# Mutating a nanobody against a Novosphingobium DUF4376 domain-containing protein

Target sequence: MAHIFHIEREGHGGDPQPISLPEWTEVVARVEGVRMAHGDACAINPLTEDRIVIPNRGGDVELFRPDCQQWMRALWWTPEGTVRFAAPATDEDPVVQTAKVLAAQLEARVVDDDGRVYN

Starting nanobody, numbered sequentially: EVQLVESGGGLVQTGGSLRLSCTASGSISSLEFVGWYRQVPGTQYELVAGIDRDGLTYYEDSVKGRFTISRDNAKNTLYLQMNSLKPEDTGMYYCAGGRGYFQLSSWGQGTQVTVSS

Predicted structure:
Amino acid sequence: MAHIFHIEREGHGGDPQPISLPEWTEVVARVEGVRMAHGDACAINPLTEDRIVIPNRGGDVELFRPDCQQWMRALWWTPEGTVRFAAPATDEDPVVQTAKVLAAQLEARVVDDDGRVYN
Amino acid sequence: EVQLVESGGGLVQTGGSLRLSCTASGSISSLEFVGWYRQVPGTQYELVAGIDRDGLTYYEDSVKGRFTISRDNAKNTLYLQMNSLKPEDTGMYYCAGGRGYFQLSSWGQGTQVTVSS
């Protein structure tokens, strides 16, 4: 399984059609279980409890995780007009299904780094 | 799993320069984000400089114009060129990265930078 997945969009000729930041923001507002993140991300080293700041360059999105009842950063928009997220940790991770809903609103596809399409 | 090893730290005078290296055991270009962190007084680490999979860089405001991050994919090595060093740059510098942007899973052991007055 690839480590990174993409929401990406192509035109009629197969040329990339970038997803703009305003467009991404609007779609996220319409989809249940995701929301735009504010501020930079923070990761915690589980061994040392040290906090690490990960910059939000615009377009970071939190996903609601039912198993722990928490909002956690999961998707990030890139200036090239794609959205990326890490491969699901388990089969019960909602990220792929949620990404498909987001992609449908954008007339986009969910693909992984190996080129596999998830419809 | 990618392992990271830092080197290049040392003692230098104010205004001097050092170049830190972070060598990966696997493909460094596969990391979605990799960066240099330094320990802020107390227990917090701060991101000093980072580079993503696409080559987009980030710098903390206090190091902009003085530090340059670069990546050599053929050598699986990340560099931090540190110029115009100040005593407040003193600290333990760590290289950290991960295959997910929010999921940093690889950590180096650290390299000490000491800037004397």

All structures and binding changes here are computed predictions, and none has been confirmed by measurement.

## Mutant 1

Is Asp52Glu + Leu56Phe + Tyr101Leu favourable or unfavourable for binding, relative to the starting nanobody?

Prediction: Strongly favourable. In CDR2, Glu52 trades a salt bridge to target Arg57 for one to Arg84 and packs against Ile4. Phe56 leaves target Pro79 for Thr78, Glu80 and Arg84. In CDR3, Leu101 keeps the tyrosine's contacts with target Ile54 and Trp76 but loses its hydrogen bond to the Pro55 backbone. No single mutation can be credited. All three enter the parent, the best design so far and the basis for each comparison.

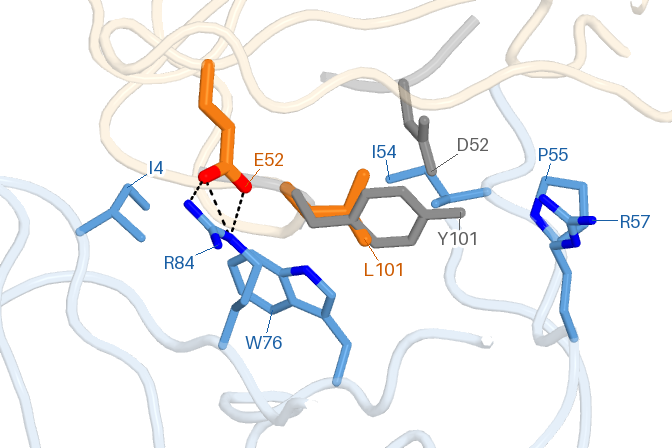
Tyr101Leu and Asp52Glu, with old side chains gray, new ones orange, and target Ile4, Ile54, Pro55, Arg57, Trp76 and Arg84 blue. The close-ups each come from a single predicted structure, whose polar contacts are dashed; the text goes by what most predictions agree on, which may be fewer bonds.

## Mutant 2

What verdict would you give Leu101Asn?

Prediction: Unfavourable; binding goes down. Asparagine still meets target Trp76 but loses Ile54. A polar amide probably suits this hydrophobic pair less well than leucine, which stays.

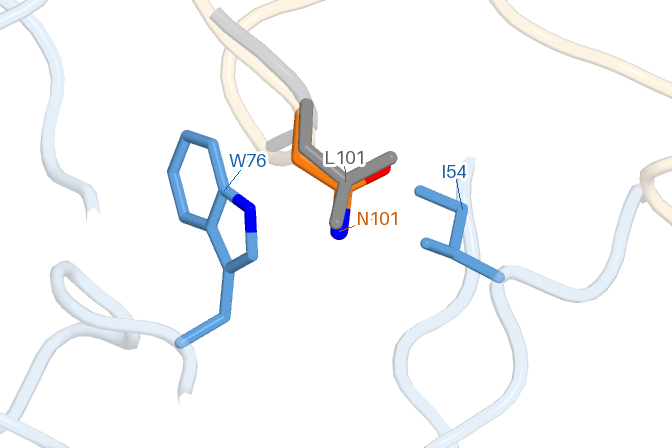
Leu101Asn with target Ile54 and Trp76.

## Mutant 3

After Phe102Val, does the nanobody attach better than its parent?

Prediction: No, it attaches far less well. In CDR3, Phe102 lies against target Ala41, Ile54, Asp60, Arg73, Ala74 and Trp76. Valine only grazes Ala41, Ala43, Ile54 and Trp76, and seems too small to fill the site. Phenylalanine stays.

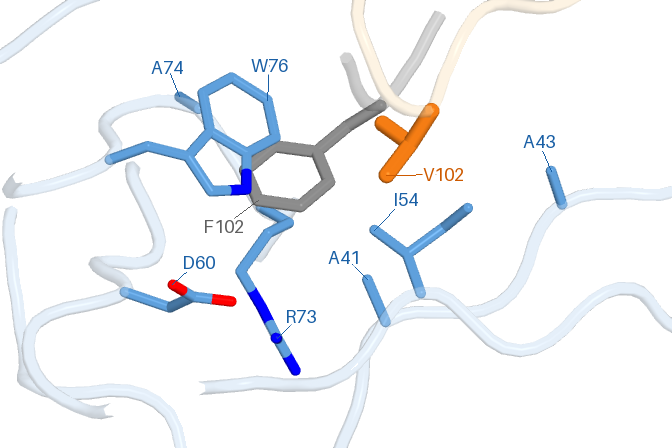
Phe102Val with target Ala41, Ala43, Ile54, Asp60, Arg73, Ala74 and Trp76.

## Mutant 4

What is the expected binding outcome of Asp54Ser?

Prediction: Probably much improved binding. This CDR2 position gives up a salt bridge to target Arg84 and rests against Asp113 instead. The bridge may be dispensable because the nanobody's Glu52 also pairs with Arg84, while an uncharged serine plausibly sits more comfortably beside an acid. This mutant becomes the parent.

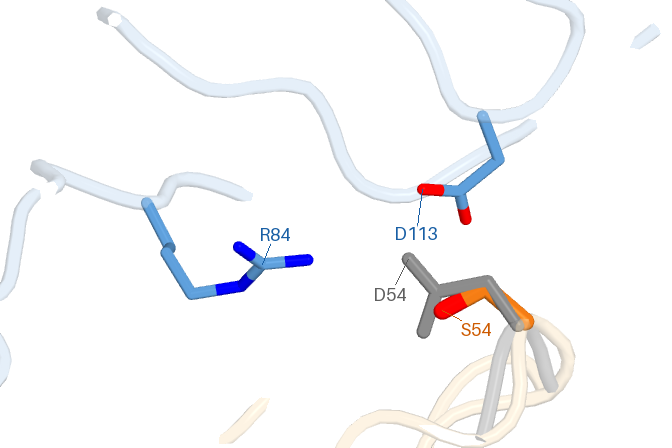
Asp54Ser with target Arg84 and Asp113.

## Mutant 5

Does Tyr59Gln + Arg99Leu + Leu101Val enhance binding?

Prediction: No, it reduces binding. In CDR3, Arg99 packs against target Ala86 and Ala89 and hydrogen-bonds to the Ala87 backbone, whereas leucine merely brushes Ile4 and Ala86. Val101 keeps target Trp76 but loses Ile54, and Gln59 loses a backbone hydrogen bond to target Arg57. Any of these losses could matter, and the parent stands.

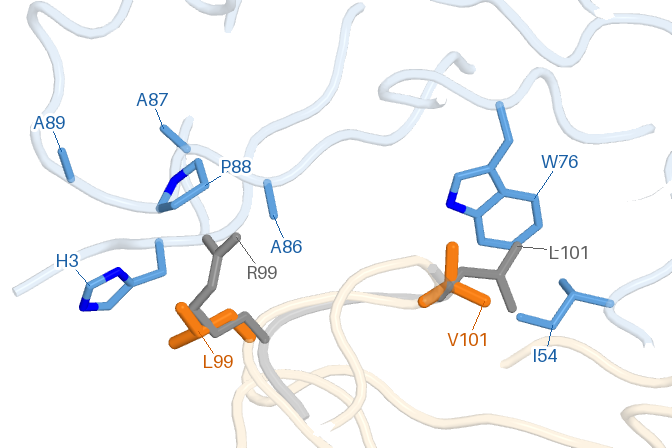
Arg99Leu and Leu101Val with target Ile54, Trp76, Ala86, Ala87 and Ala89.

## Mutant 6

State whether Phe102Ile is favourable or unfavourable for binding.

Prediction: Unfavourable. Isoleucine keeps most of the ring's target partners but no longer reaches Asp60. The penalty is milder than valine's, suggesting that extra bulk helps but that a branched chain cannot replace a flat ring. Phe102 remains.

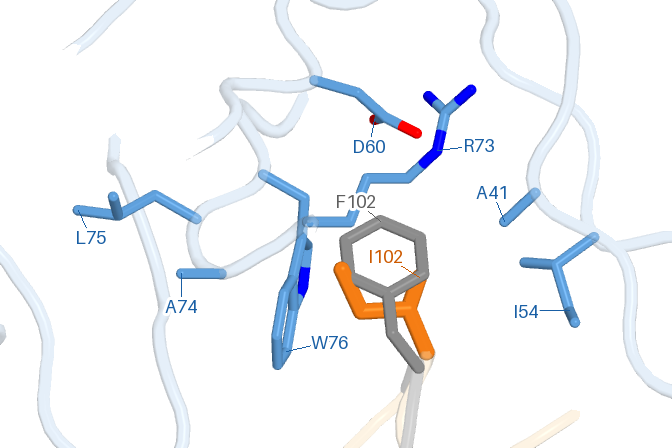
Phe102Ile with target Ala41, Ile54, Asp60, Arg73, Ala74 and Trp76.

## Mutant 7

How would you judge Gly100Ser?

Prediction: Very unfavourable; binding drops sharply. Gly100 in CDR3 lies lightly against target Ile4, Trp76 and Ala86, and serine packs against Trp76. So large a cost for so small an addition suggests tight space, or a backbone shape that needs glycine. The parent is kept.

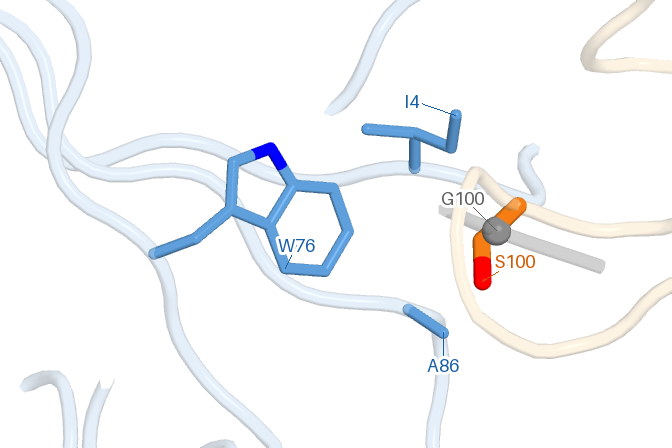
Gly100Ser with target Ile4, Trp76 and Ala86.

## Mutant 8

With Gly100Leu, does the nanobody attach better than before?

Prediction: No, it attaches much less well. Leucine packs against target Ile4, Trp76 and Ala86, an apparently good hydrophobic match. However, framework residues Gln44 and Leu47 lose their contacts with target Val53, hinting that making room shifts the nanobody. Glycine stays.

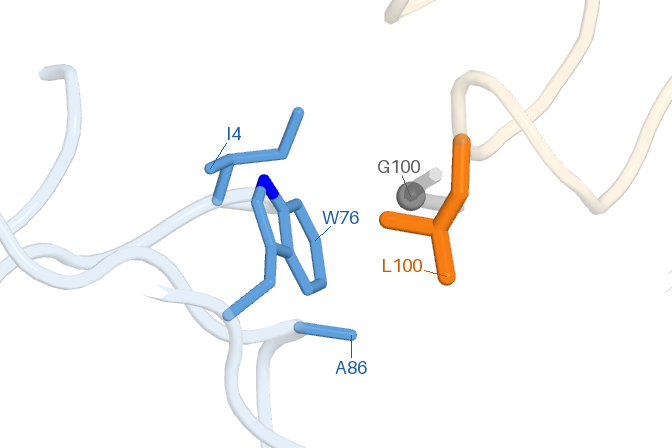
Gly100Leu with target Ile4, Trp76 and Ala86.

## Mutant 9

What should be expected of Glu32Ala?

Prediction: Probably improved binding. In CDR1, Glu32 packs against target Ala2, His3 and Ile4 but holds a negative charge near Asp113. Alanine preserves that packing without the charge, so relief of repulsion is the likely explanation. The mutation joins the parent.

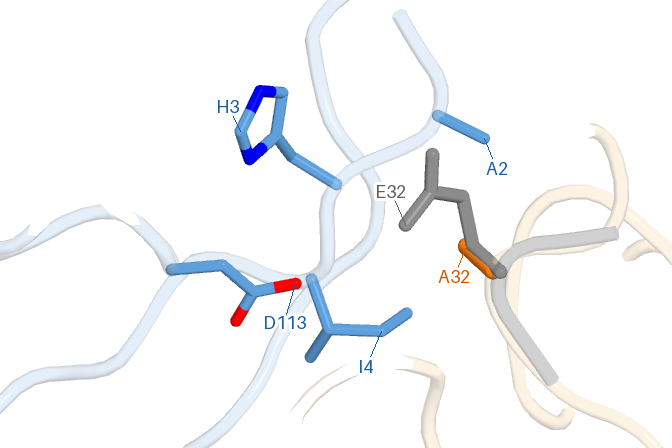
Glu32Ala with target Ala2, His3, Ile4 and Asp113.

## Mutant 10

Does the Glu52Tyr + Phe56Ile + Phe102Leu variant strengthen binding?

Prediction: No, it greatly weakens binding. The complex cannot be modelled reliably, so the new contacts are unknown. The mutations remove the acid paired with target Arg84, the ring beside Thr78 and the ring beside Trp76. Their separate costs cannot be told apart, and none is kept.

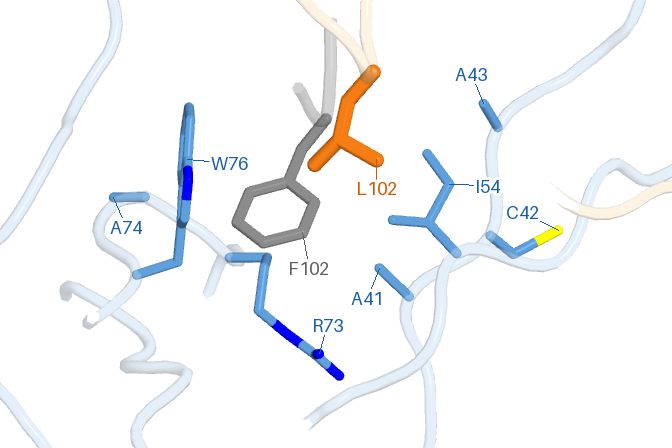
Phe102Leu with target Ala41, Ala43, Ile54, Arg73, Ala74 and Trp76.

## Mutant 11

Is Gly100Arg favourable or unfavourable for binding?

Prediction: Strongly unfavourable. Arginine packs against target Trp76 and Ala86 and hydrogen-bonds to the Arg73 backbone, but framework Tyr45 and Tyr94 lose target contacts. Small polar, hydrophobic and charged replacements all cost heavily here, which suggests that having a side chain is itself the problem. Gly100 remains.

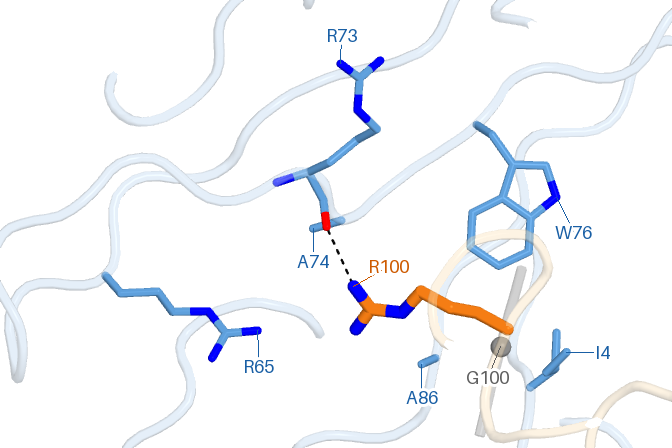
Gly100Arg with target Ile4, Arg73, Trp76 and Ala86.

## Mutant 12

What verdict does Phe102Trp earn?

Prediction: Neutral; binding is about flat. Tryptophan gives up target Ala41, gains Leu75 and keeps Ile54, Asp60, Arg73, Ala74 and Trp76. The site appears to accept a larger ring without rewarding it, so the parent is unchanged.

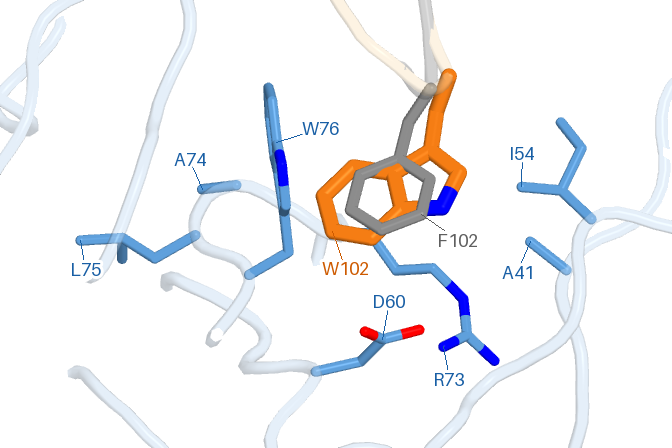
Phe102Trp with target Ala41, Ile54, Asp60, Arg73, Leu75 and Trp76.

## Mutant 13

Does Phe102His make the nanobody attach better?

Prediction: No, it attaches about as before. Histidine loses target Ala41 and Ala74, keeps Ile54, Arg73 and Trp76, and hydrogen-bonds to Asp60, which may compensate. Since this polar ring holds up where isoleucine does not, aromatic shape seems to count for more than hydrophobicity. The parent keeps phenylalanine.

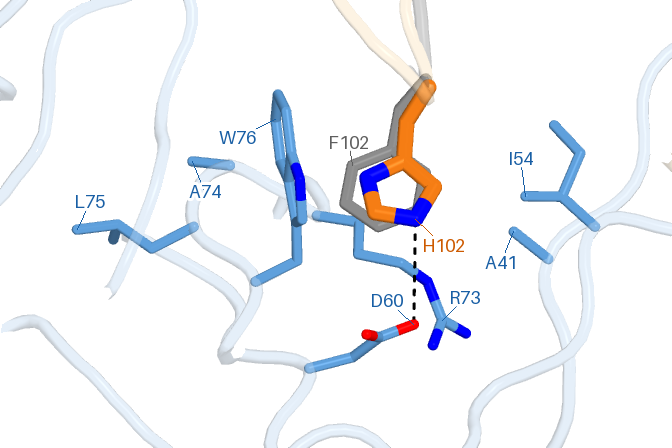
Phe102His with target Ala41, Ile54, Asp60, Arg73, Ala74 and Trp76.

## Mutant 14

What is the likely binding outcome of Ser29Lys + Arg53Leu + Tyr59Phe?

Prediction: Probably unchanged binding. Leu53 loses the arginine's hydrogen bond to the target Ala2 backbone and only skims Met1 and Ala2. Positions 29 and 59 remain in slight contact with target Ala2 and Arg57, respectively. All three look peripheral, though opposing effects could cancel. None is carried forward.

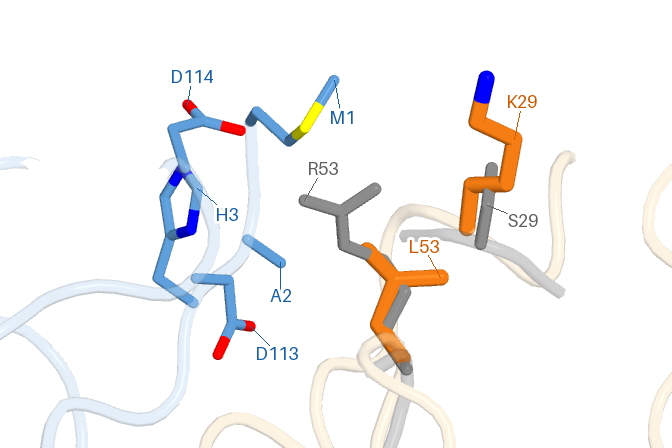
Arg53Leu and Ser29Lys with target Met1, Ala2, His3, Asp113 and Asp114.

## Mutant 15

Does Glu52Pro + Phe102Leu + Leu104Phe enhance binding?

Prediction: No, it reduces binding severely. No trustworthy bound arrangement emerges. Proline cannot form the salt bridge to target Arg84, leucine removes the ring at 102, and Phe104 adds bulk where leucine only grazed target Ile52. Any may contribute, and the parent stands.

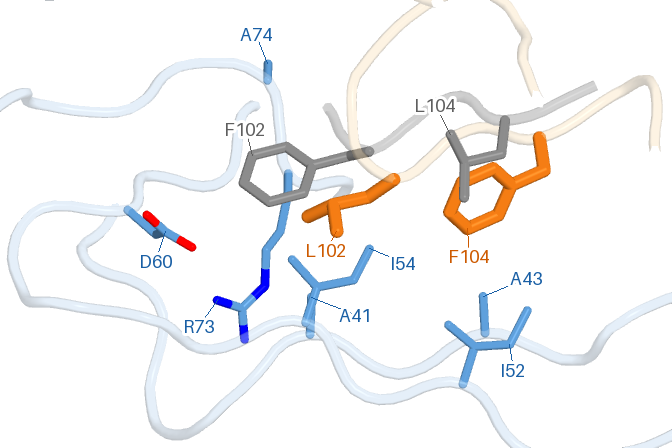
Phe102Leu and Leu104Phe with target Ala41, Ile52, Ile54, Asp60 and Arg73.

## Mutant 16

State whether Ser30Glu favours or disfavours binding.

Prediction: Neither; it looks neutral. Both side chains at this CDR1 position make only glancing contact with target Ala2. The nanobody's Asp61 loses a salt bridge to target Arg57 at no evident cost. Serine is retained.

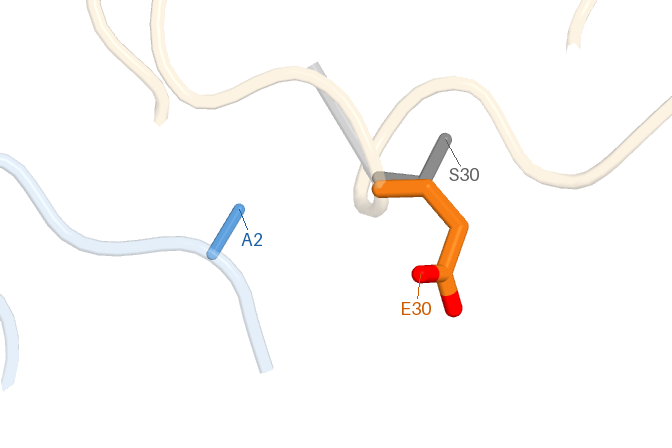
Ser30Glu with target Ala2.

## Mutant 17

What verdict would you give Ser30Asn?

Prediction: Neutral; binding hardly moves. Asparagine, like serine and glutamate, just brushes target Ala2. The position probably lies too near the edge of the interface to matter much, and the parent stays.

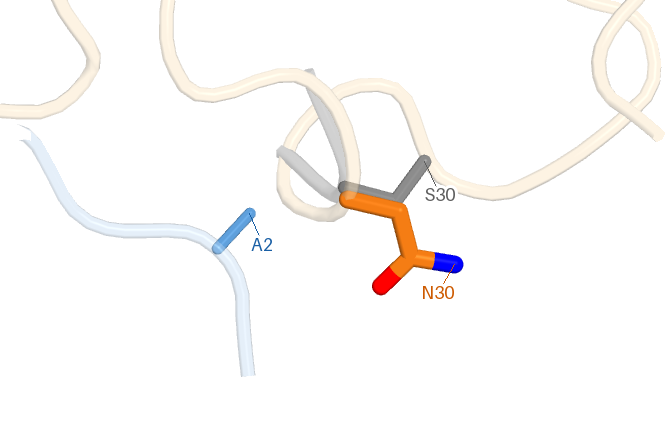
Ser30Asn with target Ala2.

## Mutant 18

After Leu31Phe + Glu52Lys + Gly100Ile, does the nanobody attach better?

Prediction: No, it attaches far less well. The bound position is too uncertain to assign contacts. Lys52 puts a positive charge where glutamate paired with target Arg84, Ile100 replaces the sensitive glycine, and Phe31 enlarges a residue that only grazed target Ala2. The first two are the likelier causes, but this mutant does not separate them. It is not adopted.

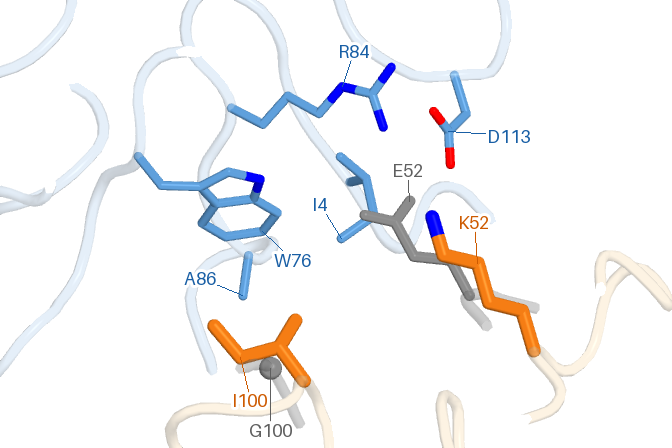
Glu52Lys and Gly100Ile with target Ile4, Trp76, Arg84, Ala86 and Asp113.

## The best design

Mutant 9, carrying Glu32Ala + Asp52Glu + Asp54Ser + Leu56Phe + Tyr101Leu, is the best overall. It is predicted to bind far better than the starting nanobody, with a confidently modelled interface.

Its sequence: EVQLVESGGGLVQTGGSLRLSCTASGSISSLAFVGWYRQVPGTQYELVAGIERSGFTYYEDSVKGRFTISRDNAKNTLYLQMNSLKPEDTGMYYCAGGRGLFQLSSWGQGTQVTVSS

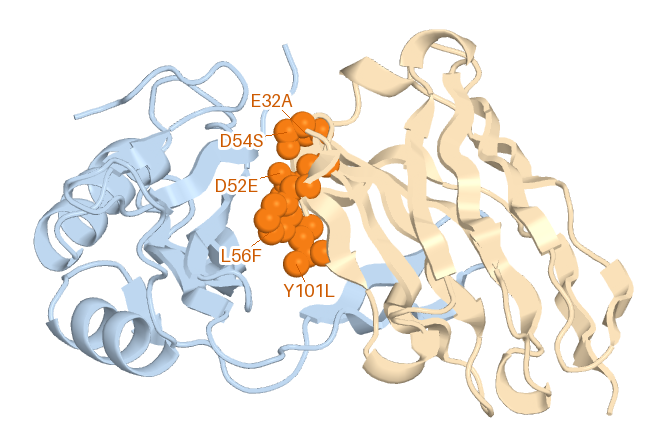
The whole final complex, with the target pale blue, the nanobody pale orange and the side chains that differ from the start as orange spheres.

## What the predictions favour

The target wants a close CDR3 fit around its Ile54 and Trp76. The predictions favour glycine at nanobody position 100, leucine at 101 and an aromatic ring at 102, where phenylalanine, tryptophan and histidine perform alike. Arg99 adds contacts with target Ala86, Ala87 and Ala89, though it is never tested alone.

Near target Asp113, small uncharged residues are favoured at nanobody positions 32 and 54. Glu52 and Phe56 supply an acid and a ring against target Arg84, with support only from combined mutations. Framework Tyr37, Tyr45, Tyr94 and Trp107 pack around target Ile52 and are left unvaried, while nanobody position 30 tolerates both polar replacements tried.

The predictions argue against a side chain at 100, asparagine at 101, valine or isoleucine at 102, and acids at 32 or 54.